# Mutating a minibinder against a MADS-box protein

The starting design was a 66-residue minibinder that laid a strand and a helix against a MADS-box domain-containing protein from Solanoideae.

Target sequence: MTKSGVRSTRNLDPGMKKVILDKILEALFKRANELSIRCDIEIDLIFFAPGENNAFVWPSLAQANDRVKNYLASIKIAKLKKLSTHVDELEKIVDAQKKHVYEIKQMVEQKEMEKLFNDLVETRKEVNELDITKTKSLLKLFAMKRTQLDERKKQPSENVENEIDPNDNKDEEENAGQS

Starting binder sequence: MKLDVEVLIFIKDKSDRNRPLDFFYVRLETPDPSDLVSLLFEAVKEFKNGRGDVPPPSEIAELLEQ

Predicted starting complex, target first:
Amino acid sequence: MTKSGVRSTRNLDPGMKKVILDKILEALFKRANELSIRCDIEIDLIFFAPGENNAFVWPSLAQANDRVKNYLASIKIAKLKKLSTHVDELEKIVDAQKKHVYEIKQMVEQKEMEKLFNDLVETRKEVNELDITKTKSLLKLFAMKRTQLDERKKQPSENVENEIDPNDNKDEEENAGQS
Amino acid sequence: MKLDVEVLIFIKDKSDRNRPLDFFYVRLETPDPSDLVSLLFEAVKEFKNGRGDVPPPSEIAELLEQ
């Protein structure tokens, strides 16, 4: 360090910029070489200064490029791993929502069949007013015995006798689009 | 006249290939040679203390404020 207060390294005139920059780089690169040897490490330096079109690189441009490429690749891999974990979390949420929607759909179908059943009991609808799909669904409900004993007192055996009967279009048309 | 320099420092341990590469970014206004040499030494010291490839944002932010 010069002891000349006339010329400070903090306030450079343009003519001195290159000289000071060369001294900085020489000291830095010398120390990096010493540390690399003494500590058994590889050091790569990339140095940018204003007004310079090219970076100053140590120990070599080829090695520094390899380090930069490897570093960027490791960052990209880490970002991809984080993104993959986030996708897995979102898939779990979507699967849970799909299950919930399925359960709601089953409850809605059950309530629609319960309404049709109540309408039949109150003579609001005759059996012949049901379409074939609703008739099959209603029969399925009765067959499943929905945990209520009241189904038996509401569906005497005659309910399924010949008026709904399977002998016509067999259930082979069993809602082919449904599966 | 201000001499704003930026330095990227990459450090890799030759003897421990499982040790990840470490990266330091430094920006200084009108440094003298001792400022940069001291920062290089601190980067090597941090690397030898075993935390060099910790997630970069906080470590980089600390280096930027030196």

The binder's first strand and the following loop formed backbone hydrogen bonds along target residues Asp40 to Phe48. Its first helix rested against the target helix spanning Lys23 to Leu35, while its Phe10, Leu21 and Phe23 gathered around target Tyr71. All structures and binding effects here were computed, not measured, and may be mistaken.

Each design was made from the best binder so far, called the reference, and compared with it.

Design 1. Binder leucine 40, which lay against target Leu28, Arg31, Ala32, Leu35 and Ile43, was mutated to glutamate. Owing to this mutation, the complex was predicted to weaken greatly. The binder shifted, and Glu40 formed a salt bridge with target Arg31 but otherwise touched only Leu28. The bridge probably could not repay the cost of placing a charge in a largely hydrophobic site.

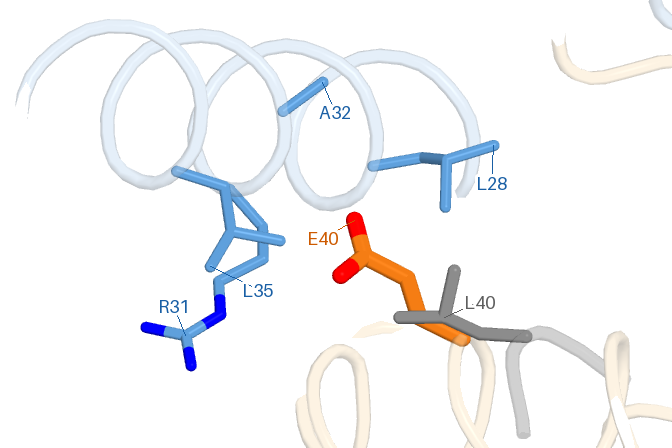
Leucine 40 to glutamate, with the old side chain in gray, the new in orange, and target Leu28, Arg31, Ala32 and Leu35 in blue. Only one of the repeated predictions is pictured each time, with dashes for its possible hydrogen bonds; only those that persist from model to model count as bonds in the text.

Design 2. Glutamate 6 to aspartate was combined with lysine 14 to isoleucine. In the binder's first strand, Glu6 paired with target Phe48; in the loop, Lys14 lay along target Asp40, Ile41 and Glu42. In a word, predicted binding was worse. Both replacements kept those contacts, but the binder moved, losing touch with target Ala49 at Val5 and Ala27 at Val37. Neither mutation could be blamed alone.

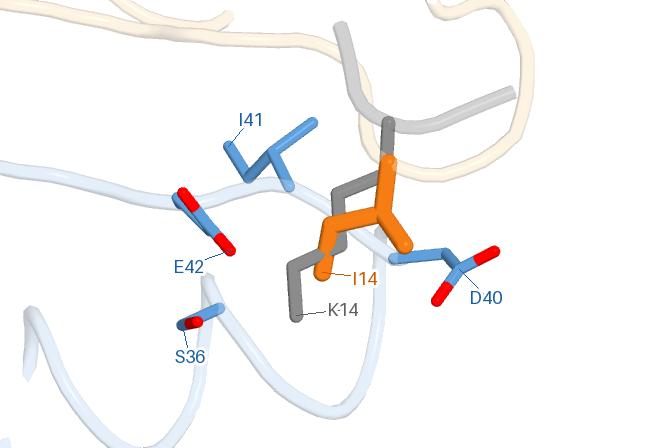
Lysine 14 to isoleucine beside target Asp40, Ile41 and Glu42.

Design 3. Leucine 21, a binder loop residue touching target Tyr71, was changed to asparagine. For this binder, modelled association was disfavored relative to the reference. Asn21 found no lasting partner, suggesting that the lost contact with the aromatic ring went uncompensated.

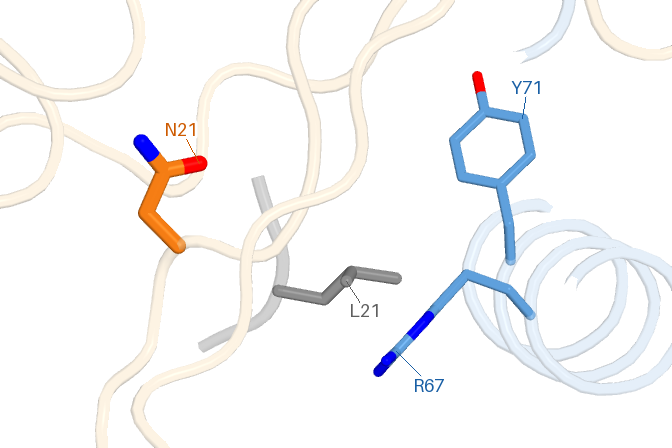
Leucine 21 to asparagine with target Arg67 and Tyr71.

Design 4. The binder received valine 7 to alanine, aspartate 13 to serine and leucine 40 to lysine. Val7 had touched target Phe47, Asp13 had grazed target Asp40 and Ile41, and Leu40 had occupied the hydrophobic site. The resulting interface was predicted to be far less stable. Ala7 and Ser13 kept similar contacts, whereas Lys40 held none steadily. Losing the leucine was the likeliest cause, given design 1, although the other mutations may have contributed.

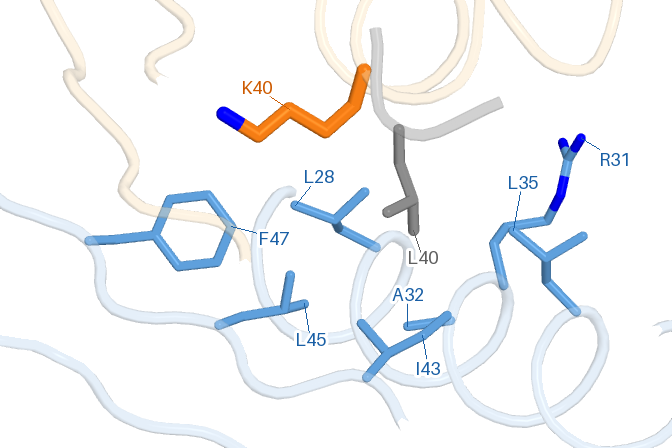
Leucine 40 to lysine with target Leu28, Arg31, Ala32, Leu35 and Ile43.

Design 5. Valine 5, which met target Phe47 and Ala49 from the binder's first strand, was mutated to isoleucine. This variant lost predicted affinity. Ile5 left both partners for target Leu21 as the binder shifted, so the extra methyl group may have been too much for the original site.

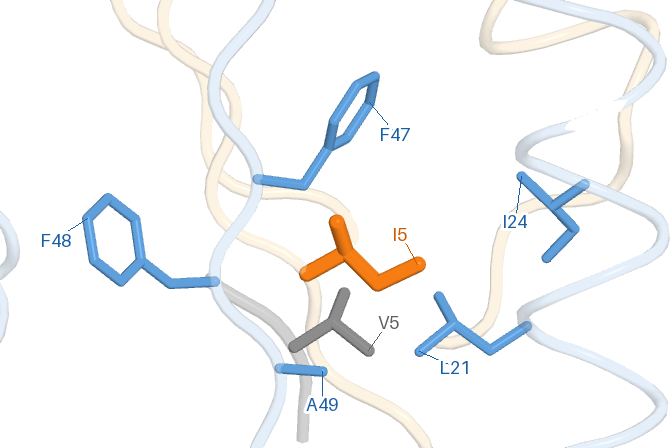
Valine 5 to isoleucine with target Leu21, Phe47 and Ala49.

Design 6. Threonine 30 to glutamine altered a residue in the binder's second strand that had no persistent target contact. Per the model, it probably impaired recognition of the target. Gln30 also lacked a partner, though binder Phe41 settled onto target Leu35 and binder Val37 left target Ala27. The contacts offered no clear explanation.

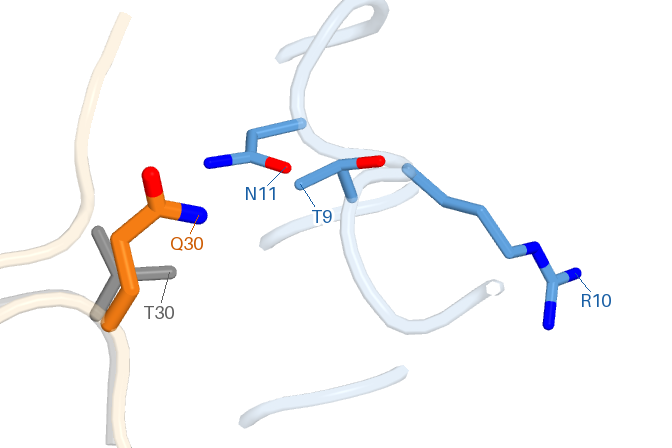
Threonine 30 to glutamine with target Thr9, Arg10 and Asn11.

Design 7. Leucine 21 to aspartate accompanied phenylalanine 41 to alanine. Binder Leu21 had rested on target Tyr71, while Phe41, in the first helix, had only brushed target Leu35. With these mutations, the complex was predicted to hold about as well as before, and the starting design remained the reference. Asp21 lost the tyrosine contact and lightly touched target Arg67, which binder Lys12 now also reached. Leucine was evidently dispensable here, perhaps because these contacts or the alanine compensated.

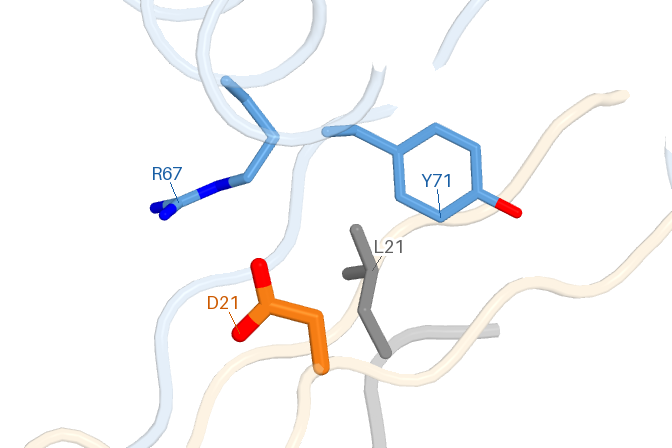
Leucine 21 to aspartate with target Arg67 and Tyr71.

Design 8. Binder lysine 12, whose backbone paired with target Glu42, was changed to aspartate. The predicted effect on binding could be summed up as worse. Asp12 kept the pairing and formed a salt bridge with target Arg67, but brought its negative charge close to Glu42, and binder Lys14 lost its backbone bond to target Asp40. Repulsion may have outweighed the new attraction.

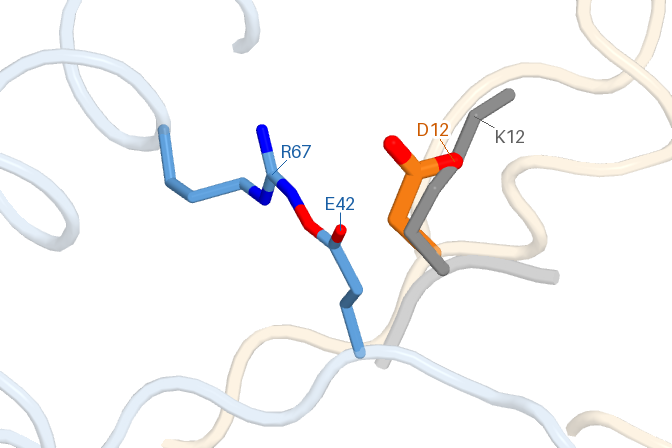
Lysine 12 to aspartate with target Glu42 and Arg67.

Design 9. Phenylalanine 23 to leucine was paired with phenylalanine 41 to aspartate. Binder Phe23, in the second strand, had leaned on target Tyr71, and Phe41 had skimmed target Leu35. For the binder carrying both, predicted association was favored, and it became the reference. Leu23 retained the tyrosine contact, Asp41 formed a salt bridge with target Arg31, and binder Phe10, Leu21 and Leu64 gained contacts. Unlike Glu40, Asp41 reached the arginine without sacrificing Leu40. This plausibly helped, though neither mutation was tested alone.

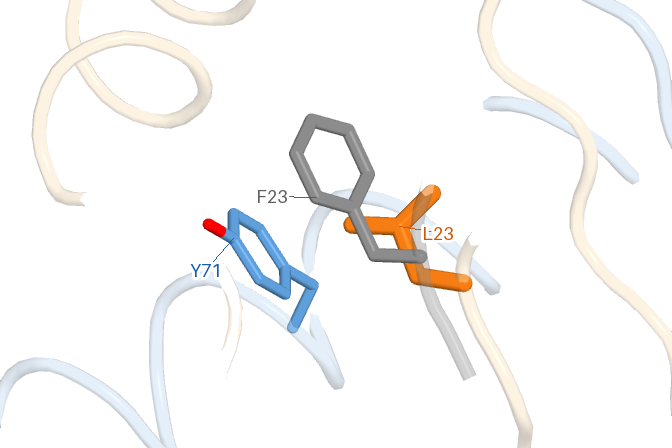
Phenylalanine 23 to leucine beside target Tyr71.

Design 10. Leucine 40 to asparagine came with leucine 63 to methionine. Binder Leu40 had contacted target Leu28, Arg31, Ala32 and Leu35, and Leu63, in the second helix, had touched target Phe48. The modelled interface after these mutations was much less stable. Met63 kept its partner, while Asn40 touched target Ala32 and hydrogen-bonded to the backbone of Leu28. Although an effect of methionine could not be excluded, even an uncharged polar residue seemed a poor substitute for Leu40.

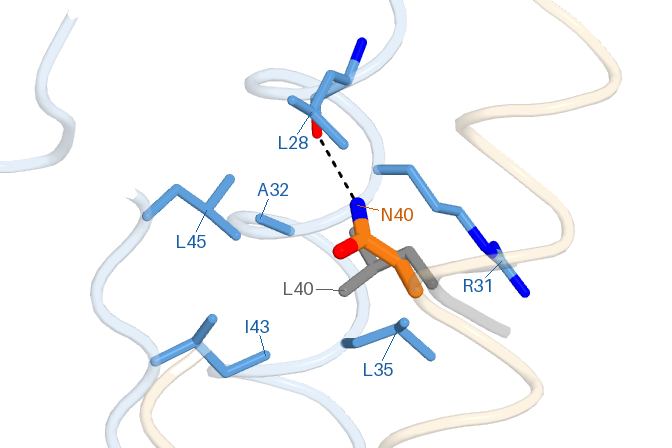
Leucine 40 to asparagine with target Leu28, Arg31, Ala32 and Leu35.

Design 11. Proline 31, a binder loop residue in faint contact with target Ile24, was mutated to aspartate. The variant gained predicted affinity and became the reference. Both Asp31 and binder Leu3 now touched target Ile20. No salt bridge appeared, so the benefit may have come from freeing the loop of proline's backbone constraint.

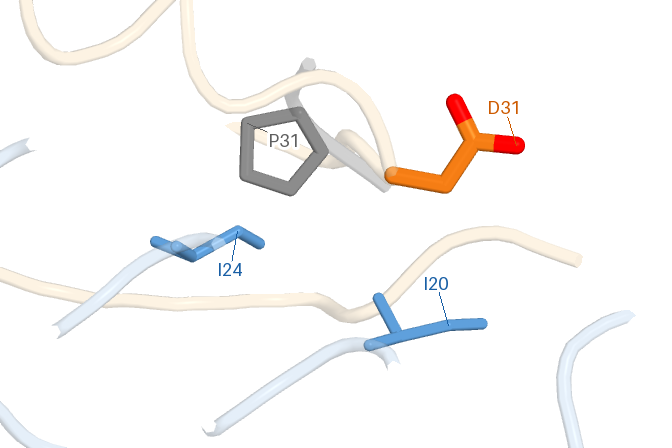
Proline 31 to aspartate with target Ile20 and Ile24.

Design 12. Binder lysine 14, lying along target Asp40, Ile41 and Glu42, was changed to arginine. According to the model, this probably left recognition about the same, and it was not kept. Arg14 added salt bridges to both acids and a hydrogen bond to the Ile41 backbone. The cost of ordering and desolvating the side chain may have cancelled their value.

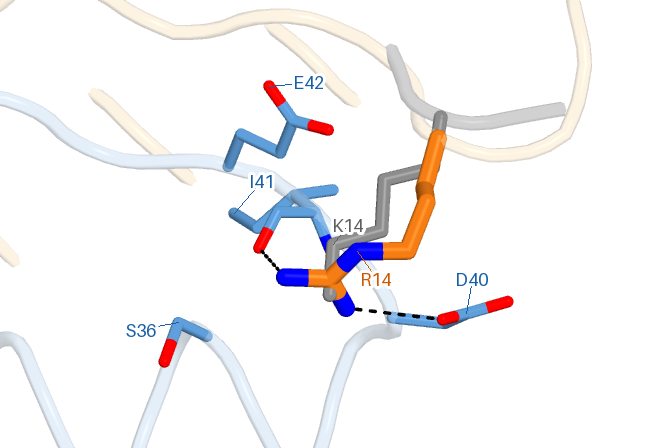
Lysine 14 to arginine beside target Asp40, Ile41 and Glu42.

Design 13. The mutations were leucine 21 to isoleucine, leucine 39 to alanine and proline 55 to leucine. Binder Leu21 had touched target Arg67 and Tyr71, Pro55 had grazed that tyrosine, and Leu39 had lacked a regular partner. Owing to the combination, the modelled complex strengthened, and all three were carried forward. Ile21 additionally reached target Asn70, while Ala39 and Leu55 made no lasting target contact. The binder shifted, bringing its Val7 onto target Leu45 and restoring the backbone bond between its Lys14 and target Asp40. A better overall fit seemed likely, but no single mutation could be credited.

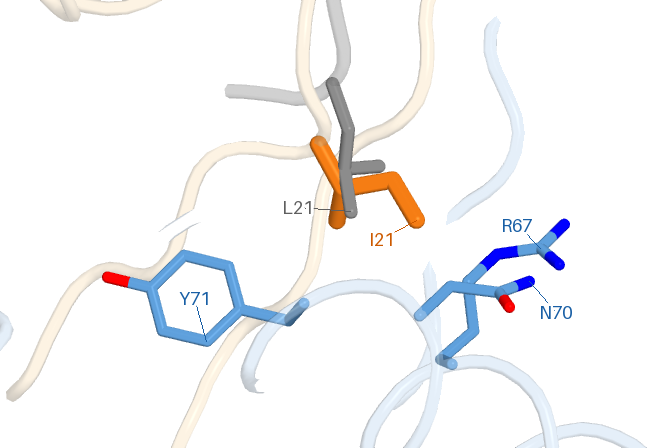
Leucine 21 to isoleucine with target Arg67, Asn70 and Tyr71.

Design 14. Leucine 23 to proline was combined with glutamate 46 to arginine. Binder Leu23 had touched target Tyr71, whereas Glu46 had no steady target partner. In a word, the predicted result was worse. Pro23 still met the tyrosine, but binder Leu8 left target Phe48 and the restored backbone bond disappeared. Proline lacks an amide hydrogen and may have distorted the second strand, though Arg46 could also have mattered.

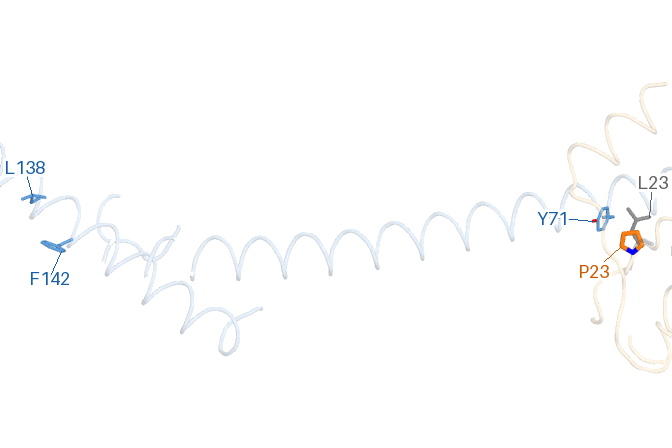
Leucine 23 to proline with target Tyr71, Leu138 and Phe142.

Design 15. The binder received serine 15 to arginine, lysine 45 to glutamate and glutamate 46 to aspartate. Its loop residue Ser15 had brushed target Asp40, and neither helix residue had consistently engaged the target. Predicted association was on par with the reference, which was retained. Arg15 lay against Asp40 without a salt bridge, and the other two remained unengaged, suggesting that these positions were peripheral.

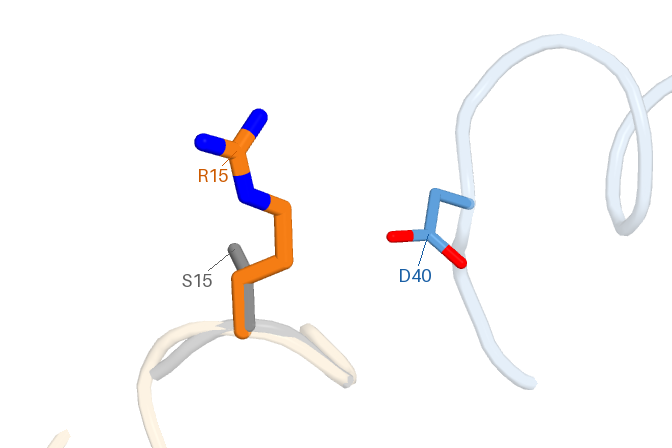
Serine 15 to arginine beside target Asp40.

Design 16. Binder serine 15, just within reach of target Asp40, was mutated to threonine. The modelled interface was plausibly as stable as before, and the reference stood. Thr15 touched Asp40 just as lightly, so its added methyl group apparently contributed little.

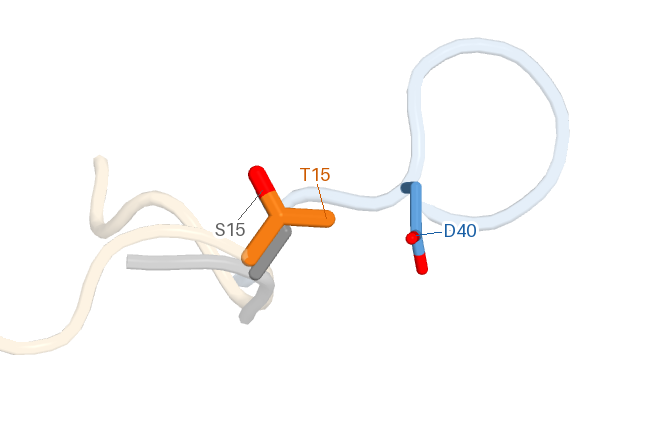
Serine 15 to threonine beside target Asp40.

The best binder was design 13, which was predicted to bind far better than the start and had a confidently modelled interface. It carried Ile21, Leu23, Asp31, Ala39, Asp41 and Leu55.

Final binder sequence: MKLDVEVLIFIKDKSDRNRPIDLFYVRLETDDPSDLVSALDEAVKEFKNGRGDVLPPSEIAELLEQ

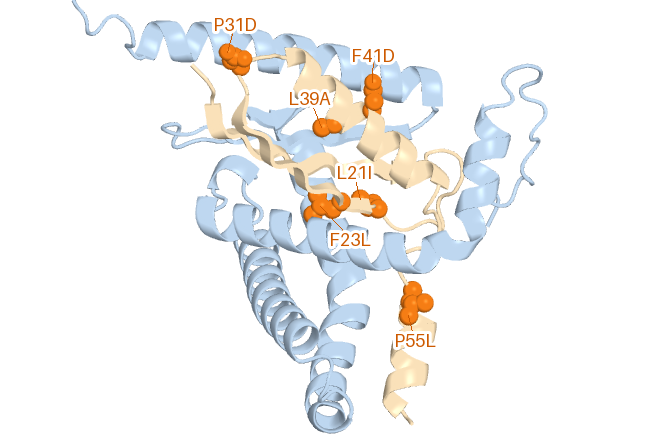
The final complex, with the target in pale blue, the binder in pale orange and the side chains that differ from the start as orange spheres.

Against this target, the predictions favored a binder strand that paired its backbone along target Asp40 to Phe48 and presented hydrophobic side chains at positions 5 and 7 to 11, with valine preferred to isoleucine at 5. In the binder helix, they favored leucine at 40 against target Leu28, Ala32 and Leu35, with a neighboring aspartate at 41 for target Arg31. The preferred combinations placed aliphatic residues at binder positions 21 and 23 beside target Tyr71, and aspartate was favored over proline at 31.

The predictions argued most strongly against polar or charged residues at binder position 40. They also disfavored aspartate at 12 near target Glu42, asparagine at 21, glutamine at 30 and possibly proline at 23. An added salt bridge was not by itself enough to improve predicted binding.